Mutations in an antibody Fv modelled against a tRNA-binding domain

The starting design was a 239-residue antibody Fv with no reliably predicted position on its target, the tRNA-binding domain of the phenylalanine--tRNA ligase beta subunit from Mesomycoplasma hyopneumoniae. All structures and binding effects were a model's predictions, presumably reasonable but never measured.

Target sequence: LNEISGIKFGQILEIRKNPEADNLWICKVQFADKIREIQTTAKNVIENKQVLAFIPGSKSGNTTFLAKKLRGHISEGMLISAAELGFNKHLLNSELDQGVLVFDPIFDLESNPLK

Starting design: VH: EVQLVESGGGLVQPGGSLRLSCAASGFTFSDYFMNWVRQAPGKGLEWVGEILSKSRSYTTHYAESVKGRFTISRDDSKNSLYLQMNSLKTEDTAVYYCARLLKGKDENNGEYYILYPWGQGTTVTVSS VL: DIVMTQTPLSLSVTPGQPASISCKSSQSLLLSDGDNGLNWVLQKPGQSPQRLIYEASNRDSGVPDRFSGSGSGTDFTLKISRVEAEDVGVYYCMQNLDLPTFGQGTKLEIK

Structure prediction before any mutation:
């Protein structure tokens, strides 16, 4: 299991296809501090749902996440699946085990997901 | 069997023009992004440019070293890729390969065939 | 542009011995589905380049299992467990997350 820090709740405002890729979606995601655009291959992203994300400065093991360019567009983080958090597998179900973690918009965006 | 065959290379003077062709067979050409890659004598591989599929509006991208001088096009009905090279310079001397370098979808098993072999290449020599 | 840096640039190996080639990228190649946009390509003498490894660790069709790729993010390795005479050539790492770029190449020779 990787040690993880700095992840945040975000709320998906908009989803659009990356016109220069076959399998990348560009998500406009509201965080407590600002909106970031984050690209994902996950097919289960839904507008107005909440997600967990690594953002620039987040860590997983020895990796520090940075903004990067994917097929012509900046990606300012990475949306998180259950496997990437190392959750006990009892939290996985058909909706969660096929992509990123997606929640109804019940979380305060300022709260710490790791508590 | 997947094949890519380049043609059209030759000797040209600086400032001249040349058009390369690449004939593709053995795969659904229209589904794939196509690329030109070159290799100067004694040097490593250098990406030249790409052209995307019809579903991506045939968008093109070029290495800075060739932008404005080279134009990539394709004819999906002929399974053919083209490179129009204008205002050629001595540093454009290279073997030019067409290649399928980007991830694509193989509809048989849902697997991605990322690349079949590069073609044999066609030699362009730009000299006085 | 994403810069790809290979080490070593030249490698001389006794047949039957292992070989290892490192590739580092200036930007993470990791995607949200866990794949990496990192490929290894071999150009044998007098031949066109051929892909060996895609998505950092998957062998292409027909590639012997003595070749293995590993790594994630910015650090990647190609290993040959036992070098054979047919393995001579120049090995390149390449990314295609954005505009494709290649490492400088590693020339492998038999000693």
């Amino acid at each position: 299991l990787n040690e993880i820090s700095g992840i945040k709740f975000g709320q998906i405002l908009e989803i659009r296809k990356n016109p220069e890729a076959d399998n990348l979606w560009i998500c406009k995601v509201q965080f407590a501090d600002k909106i970031r655009e984050i690209q994902t291959t996950a097919k289960n992203v839904i507008e107005n749902k909440q997600v967990l994300a690594f953002i620039p400065g987040s860590k997983s093991g020895n990796t520090t996440f940075l903004a990067k360019k994917l097929r012509g567009h900046i990606s300012e983080g990475m949306l998180i699946s259950a496997a990437e958090l190392g959750f006990n597998k009892h939290l996985l179900n058909s909706e969660l085990d096929q992509g990123v973690l997606v929640f109804d918009p019940i979380f305060d965006l300022e709260s710490n997901p790791l508590k | 069997e997947v094949q890519l065959v380049e043609s059209g290379g030759g000797l040209v003077q600086p400032g001249g023009s040349l058009r390369l062709s690449c004939a593709a067979s053995g795969f659904t050409f229209s589904d794939y992004f196509m690329n030109w890659v070159r290799q100067a004598p004694g040097k490593g591989l250098e990406w030249v440019g790409e052209i995307l599929s019809k579903s991506r509006s045939y968008t093109t991208h070029y290495a800075e070293s060739v932008k404005g001088r080279f134009t990539i096009s394709r004819d999906d009905s002929k399974n053919s890729l083209y490179l129009q090279m204008n205002s050629l310079k001595t540093e454009d001397t290279a073997v030019y390969y067409c290649a399928r370098l980007l991830k694509g979808k193989d509809e048989n098993n849902g697997e991605y065939y990322i690349l079949y072999p590069w073609g044999q290449g066609t030699t362009v020599t730009v000299s006085s | 542009d994403i810069v790809m840096t290979q080490t070593p640039l030249s490698l001389s190996v006794t047949p039957g011995q292992p070989a290892s080639i490192s590739c580092k990228s200036s930007q993470s190649l990791l995607l949200s589905d866990g794949d990496n946009g990192l490929n290894w390509v071999l150009q044998k003498p007098g031949q066109s380049p051929q892909r060996l490894i895609y998505e950092a660790s998957n062998r292409d069709s027909g590639v012997p299992d003595r070749f293995s790729g590993s790594g994630s993010g910015t650090d990647f390795t190609l290993k040959i467990s036992r070098v054979e005479a047919e393995d001579v050539g120049v090995y390149y790492c390449m990314q295609n997350l954005d505009l494709p770029t290649f490492g400088q190449g590693t020339k492998l020779e038999i000693k």

Residues were numbered sequentially along each chain, not by an antibody convention.

(1) The first mutant combined heavy-chain Phe33Tyr + Asn108Val (CDR-H1 and CDR-H3) with light-chain Leu99Tyr (CDR-L3). The original residues had no assignable contacts. The mutant was predicted to bind better and became the current lead. Tyr33 hydrogen-bonded to target Asp22, the Val108 backbone bonded to target Thr40 and Thr41, and Tyr99 bonded to target Glu20 while resting against Arg71. The tyrosine hydroxyls plausibly suited the target's acidic loop, although no mutation could be credited alone.

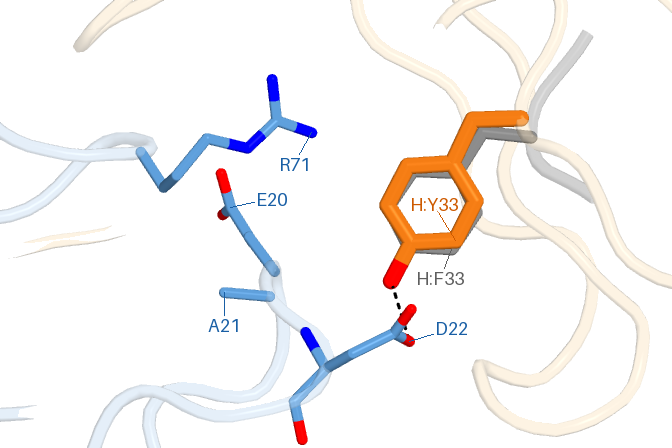
Heavy-chain Phe33Tyr, with the old side chain gray, the new one orange and target Glu20, Ala21, Asp22 and Arg71 blue. Dashes in these pictures mark polar contacts in a single prediction; the discussion ignores those that don't recur across predictions.

(2) Heavy-chain Tyr33Phe + Arg56Lys was joined with light-chain Tyr99Leu. The tyrosines had engaged target Asp22, Glu20 and Arg71, while Arg56 (CDR-H2) had formed a salt bridge with Asp22 and bonded to the adjoining target backbone. This mutant was inferior by the score and was discarded. Its placement became uncertain, possibly because both hydroxyls were gone, though the Lys56 effect was not separable.

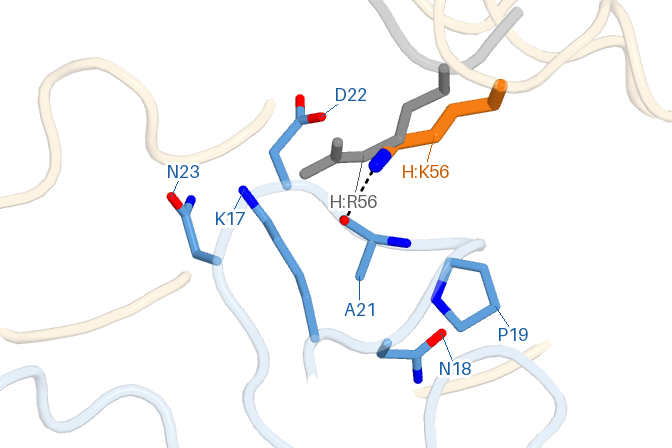
Heavy-chain Arg56Lys with target Lys17, Ala21 and Asp22.

(3) Heavy-chain Leu52Ile + Lys103Ala + Glu111Lys altered CDR-H2 and CDR-H3. Leu52 had rested on target Glu20, Lys103 had grazed target Asn23, and Glu111 had hydrogen-bonded to Asn23 and touched target Leu24. The result was a poorer predicted binder than the current lead, with no dependable pose. Charge reversal at position 111 was one possible cause, but was not isolated.

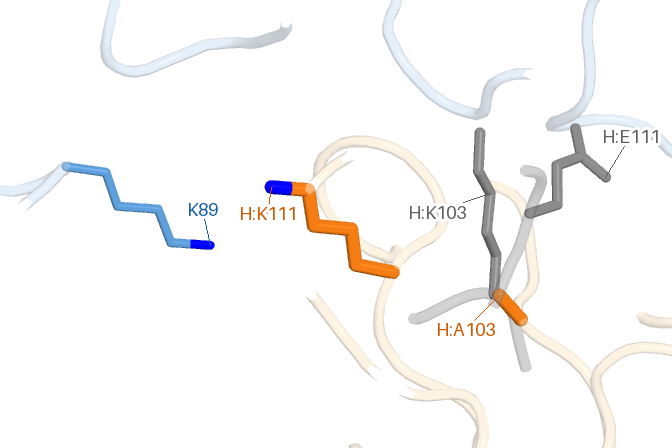
Heavy-chain Glu111Lys + Lys103Ala with target Lys89, the old binder superimposed on the new pose.

(4) Light-chain Asp98Tyr replaced a CDR-L3 residue that had formed a salt bridge with target Lys69 and hydrogen bonds to the backbone of Arg71 and Gly72. The mutation was predicted to be strongly deleterious and was rejected. The Fv could no longer be placed reliably, suggesting that the small carboxylate was an anchor that a bulky, neutral ring could not replace.

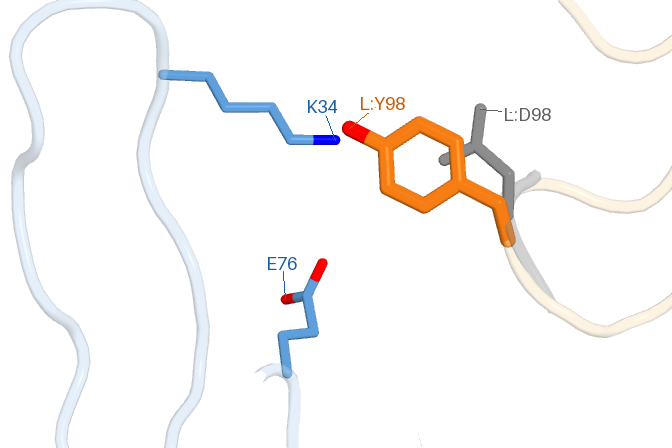
Light-chain Asp98Tyr with target Lys34 and Glu76, the old binder superimposed on the new pose.

(5) Heavy-chain Asp106Glu lengthened a CDR-H3 side chain that had made no consistent target contact. Superior by the score, this mutant became the current lead. Glu106 hydrogen-bonded to target Asn23 and lay against Thr41, while heavy-chain Tyr33 stopped packing against target Asp22. The extra methylene probably brought the carboxylate within reach.

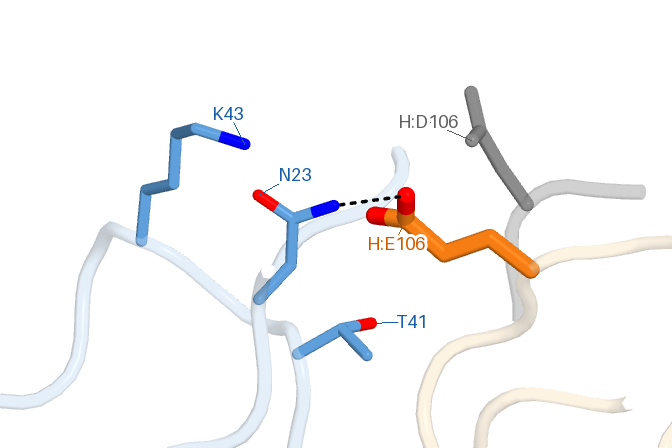
Heavy-chain Asp106Glu with target Asn23, Thr41 and Lys43.

(6) Heavy-chain Leu102Val shortened another CDR-H3 residue without a persistent target contact. It was predicted to be slightly beneficial and was kept. Val102 likewise found no partner, and heavy-chain Glu111 lost a hydrogen bond to target Asn23, so the contacts did not explain the gain.

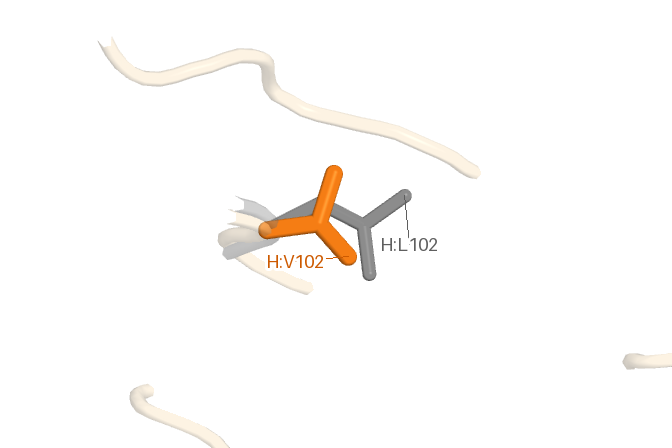
Heavy-chain Leu102Val, with no target residue near enough to draw.

(7) Heavy-chain Arg56Lys + Glu107Asp was combined with light-chain Asn96Gly. Arg56 had bonded to the backbone of target Ala21 and Asp22, close to the like charge of Lys17. The backbone of Glu107 (CDR-H3) had bonded to target Thr41, and Asn96 (CDR-L3) had lacked stable contacts. This better predicted binder became the current lead. Lys56 kept the Ala21 bond and Asp107 the Thr41 bond, while heavy-chain framework His61 gained a hydrogen bond to target Glu20, against which light-chain Tyr99 now packed. Reduced repulsion from Lys17 may have contributed, but the individual effects were unresolved.

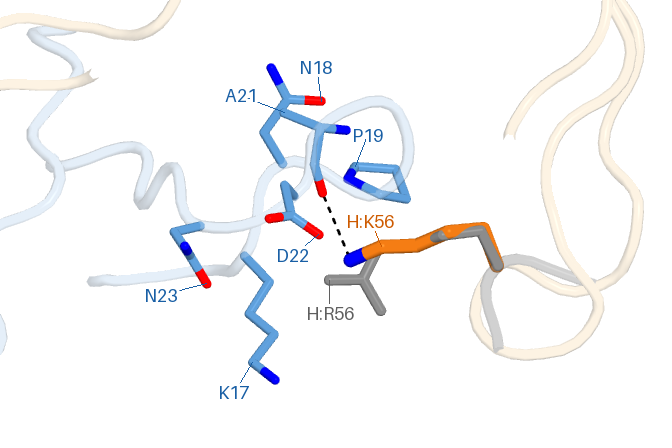
Heavy-chain Arg56Lys beside target Lys17, Pro19, Ala21 and Asp22.

(8) Heavy-chain Val108Glu changed a residue that had packed against target Val100 and bonded through its backbone to Thr40 and Thr41. The mutant was predicted to bind worse and was dropped. Glu108 retained those contacts and added target Ala42, Ser81 and Gly99, but heavy-chain Lys103 stopped packing against target Asp22. The cost of placing a charge beside nonpolar Val100 may have outweighed the added contacts.

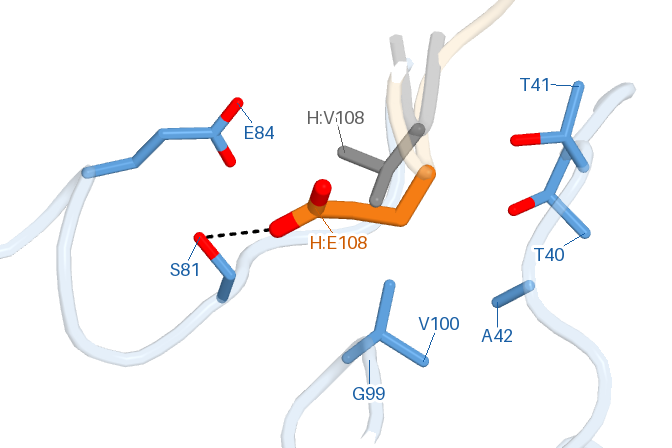
Heavy-chain Val108Glu with target Thr40, Thr41, Ala42, Ser81, Glu84 and Val100.

(9) Light-chain Asp35Asn removed a charge from a CDR-L1 position with no regular target contact. The mutation was predicted to be about neutral and was not adopted. Asn35 also stayed out of the interface, which probably limited its effect. Heavy-chain Tyr33 gained a hydrogen bond to target Asp22 as heavy-chain Lys103 lost its salt bridge there.

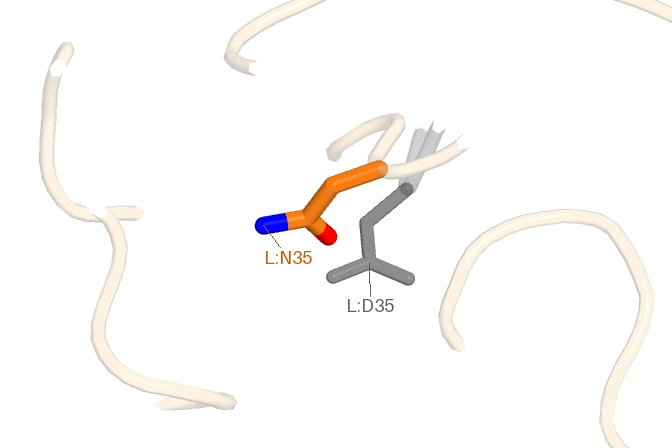
Light-chain Asp35Asn, with no target residue within drawing range.

(10) Heavy-chain Lys56Trp replaced the lysine that had bonded to the backbone of target Ala21. The mutant was far inferior by the score, and the current lead stood. Trp56 lay against target Lys17 and Asp22 without that bond, and heavy-chain Leu52 and His61 lost contacts with target Glu20. The large ring probably disturbed the fit along this loop.

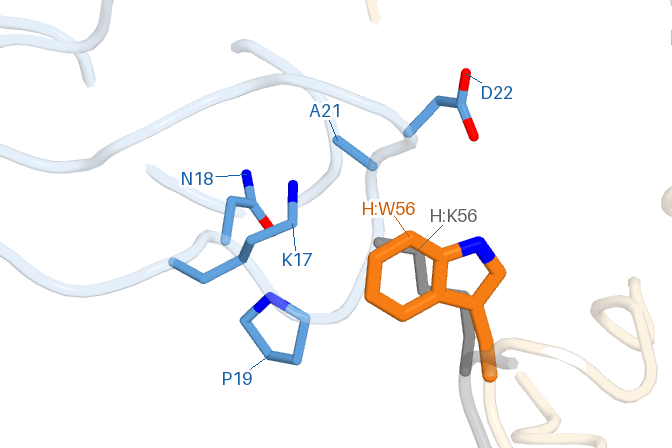
Heavy-chain Lys56Trp with target Lys17, Ala21 and Asp22.

(11) Heavy-chain Glu50Asp + Val108Glu accompanied light-chain Leu97Glu. Glu50 (CDR-H2) had formed a salt bridge with target Arg71, and Val108 had met target Thr40, Thr41 and Val100. Leu97 (CDR-L3) had touched target Leu70 and paired backbones with Arg71. Predicted to bind worse, the mutant was set aside. Those contacts survived, and Glu97 added a salt bridge to target Lys68, but light-chain Asp98 lost its bridge to target Lys69 and Glu108 approached the like charge of target Glu84. Either change could have contributed.

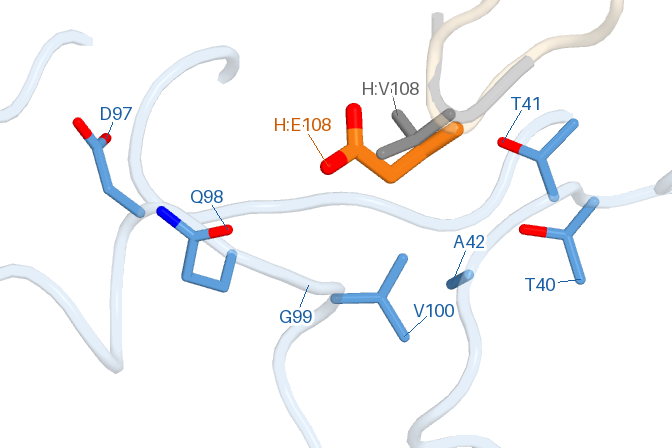
Heavy-chain Val108Glu with target Thr40, Thr41, Gln98 and Val100.

(12) Heavy-chain Val108Asp put a short acid where valine had met target Thr40, Thr41 and Val100. It gave a slightly poorer predicted binder and was not retained. Asp108 held no lasting contact and heavy-chain His61 left target Glu20, although heavy-chain Asn109 gained bonds to target Asn23. As with glutamate, negative charge seemed ill suited to this site.

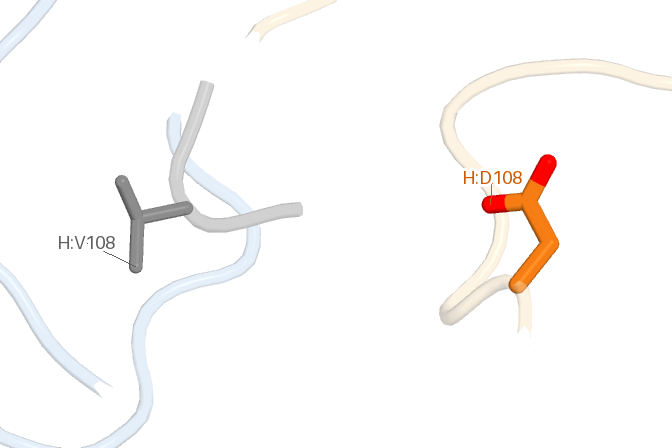
Heavy-chain Val108Asp, the old binder superimposed on the new pose, with no target residue near enough to draw.

(13) Heavy-chain Lys56Asn + Tyr113Glu was paired with light-chain Tyr99Pro. Lys56 and Tyr113 (CDR-H3) had bonded to the target backbone at Ala21 and Asp22, respectively. Tyr99 had bonded to target Glu20, and both tyrosines had rested against target Arg71. The mutant was predicted to bind far worse and was discarded. No trustworthy pose remained, perhaps because both rings were removed, though the mutations were not tested separately.

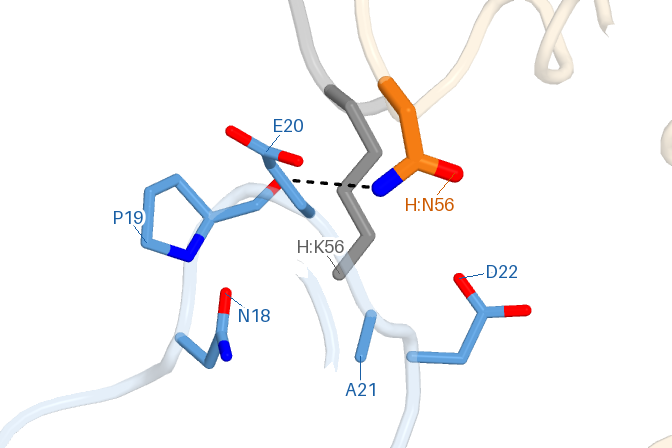
Heavy-chain Lys56Asn with target Pro19, Glu20, Ala21 and Asp22.

(14) Heavy-chain Tyr116Asp changed a CDR-H3 residue that had not consistently touched the target. The mutant was slightly superior by the score and became the current lead. Asp116 made no stable contact either, leaving the gain unexplained.

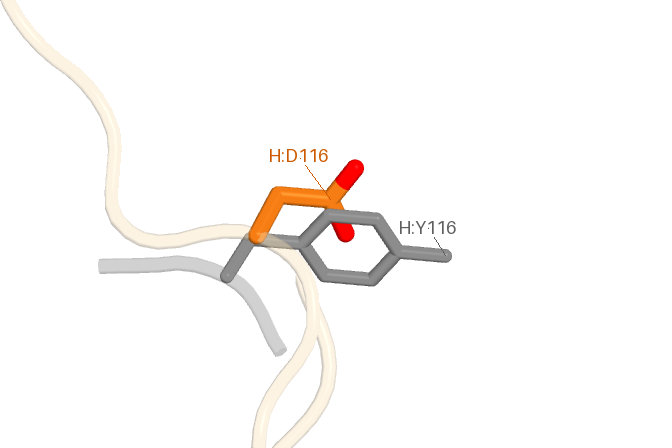
Heavy-chain Tyr116Asp, with no target residue close enough to show.

Mutant 14 was the best overall, a far better predicted binder than the starting design, with a confidently modelled interface. It carried heavy-chain Phe33Tyr + Arg56Lys + Leu102Val + Asp106Glu + Glu107Asp + Asn108Val + Tyr116Asp and light-chain Asn96Gly + Leu99Tyr.

Final design: VH: EVQLVESGGGLVQPGGSLRLSCAASGFTFSDYYMNWVRQAPGKGLEWVGEILSKSKSYTTHYAESVKGRFTISRDDSKNSLYLQMNSLKTEDTAVYYCARLVKGKEDVNGEYYILDPWGQGTTVTVSS VL: DIVMTQTPLSLSVTPGQPASISCKSSQSLLLSDGDNGLNWVLQKPGQSPQRLIYEASNRDSGVPDRFSGSGSGTDFTLKISRVEAEDVGVYYCMQGLDYPTFGQGTKLEIK

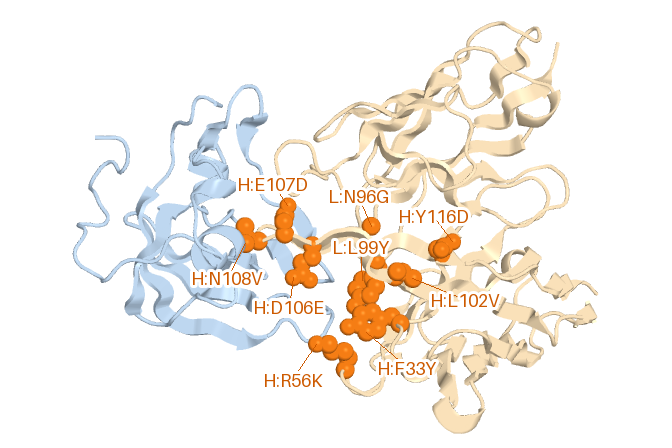
The final complex, with the target pale blue, the binder pale orange and side chains differing from the start as orange spheres.

Along target Lys68 to Gly72, the predictions favored a small acid at light-chain 98, with tyrosines at light-chain 99 and heavy-chain 113 against Arg71 and an acid at heavy-chain 50 balancing its charge. Only Asp98 was tested alone. At the target's Glu20 to Leu24 loop, they favored a slender hydrogen-bond donor, lysine, at heavy-chain 56 and the reach of glutamate at 106, supported by heavy-chain Leu52, His61, Lys103 and Glu111. Near target Thr41 and Val100, they favored backbone pairing and a small nonpolar residue at heavy-chain 108. They disfavored acids at that position, even when contacts multiplied, and bulky aromatic rings at heavy-chain 56 or light-chain 98.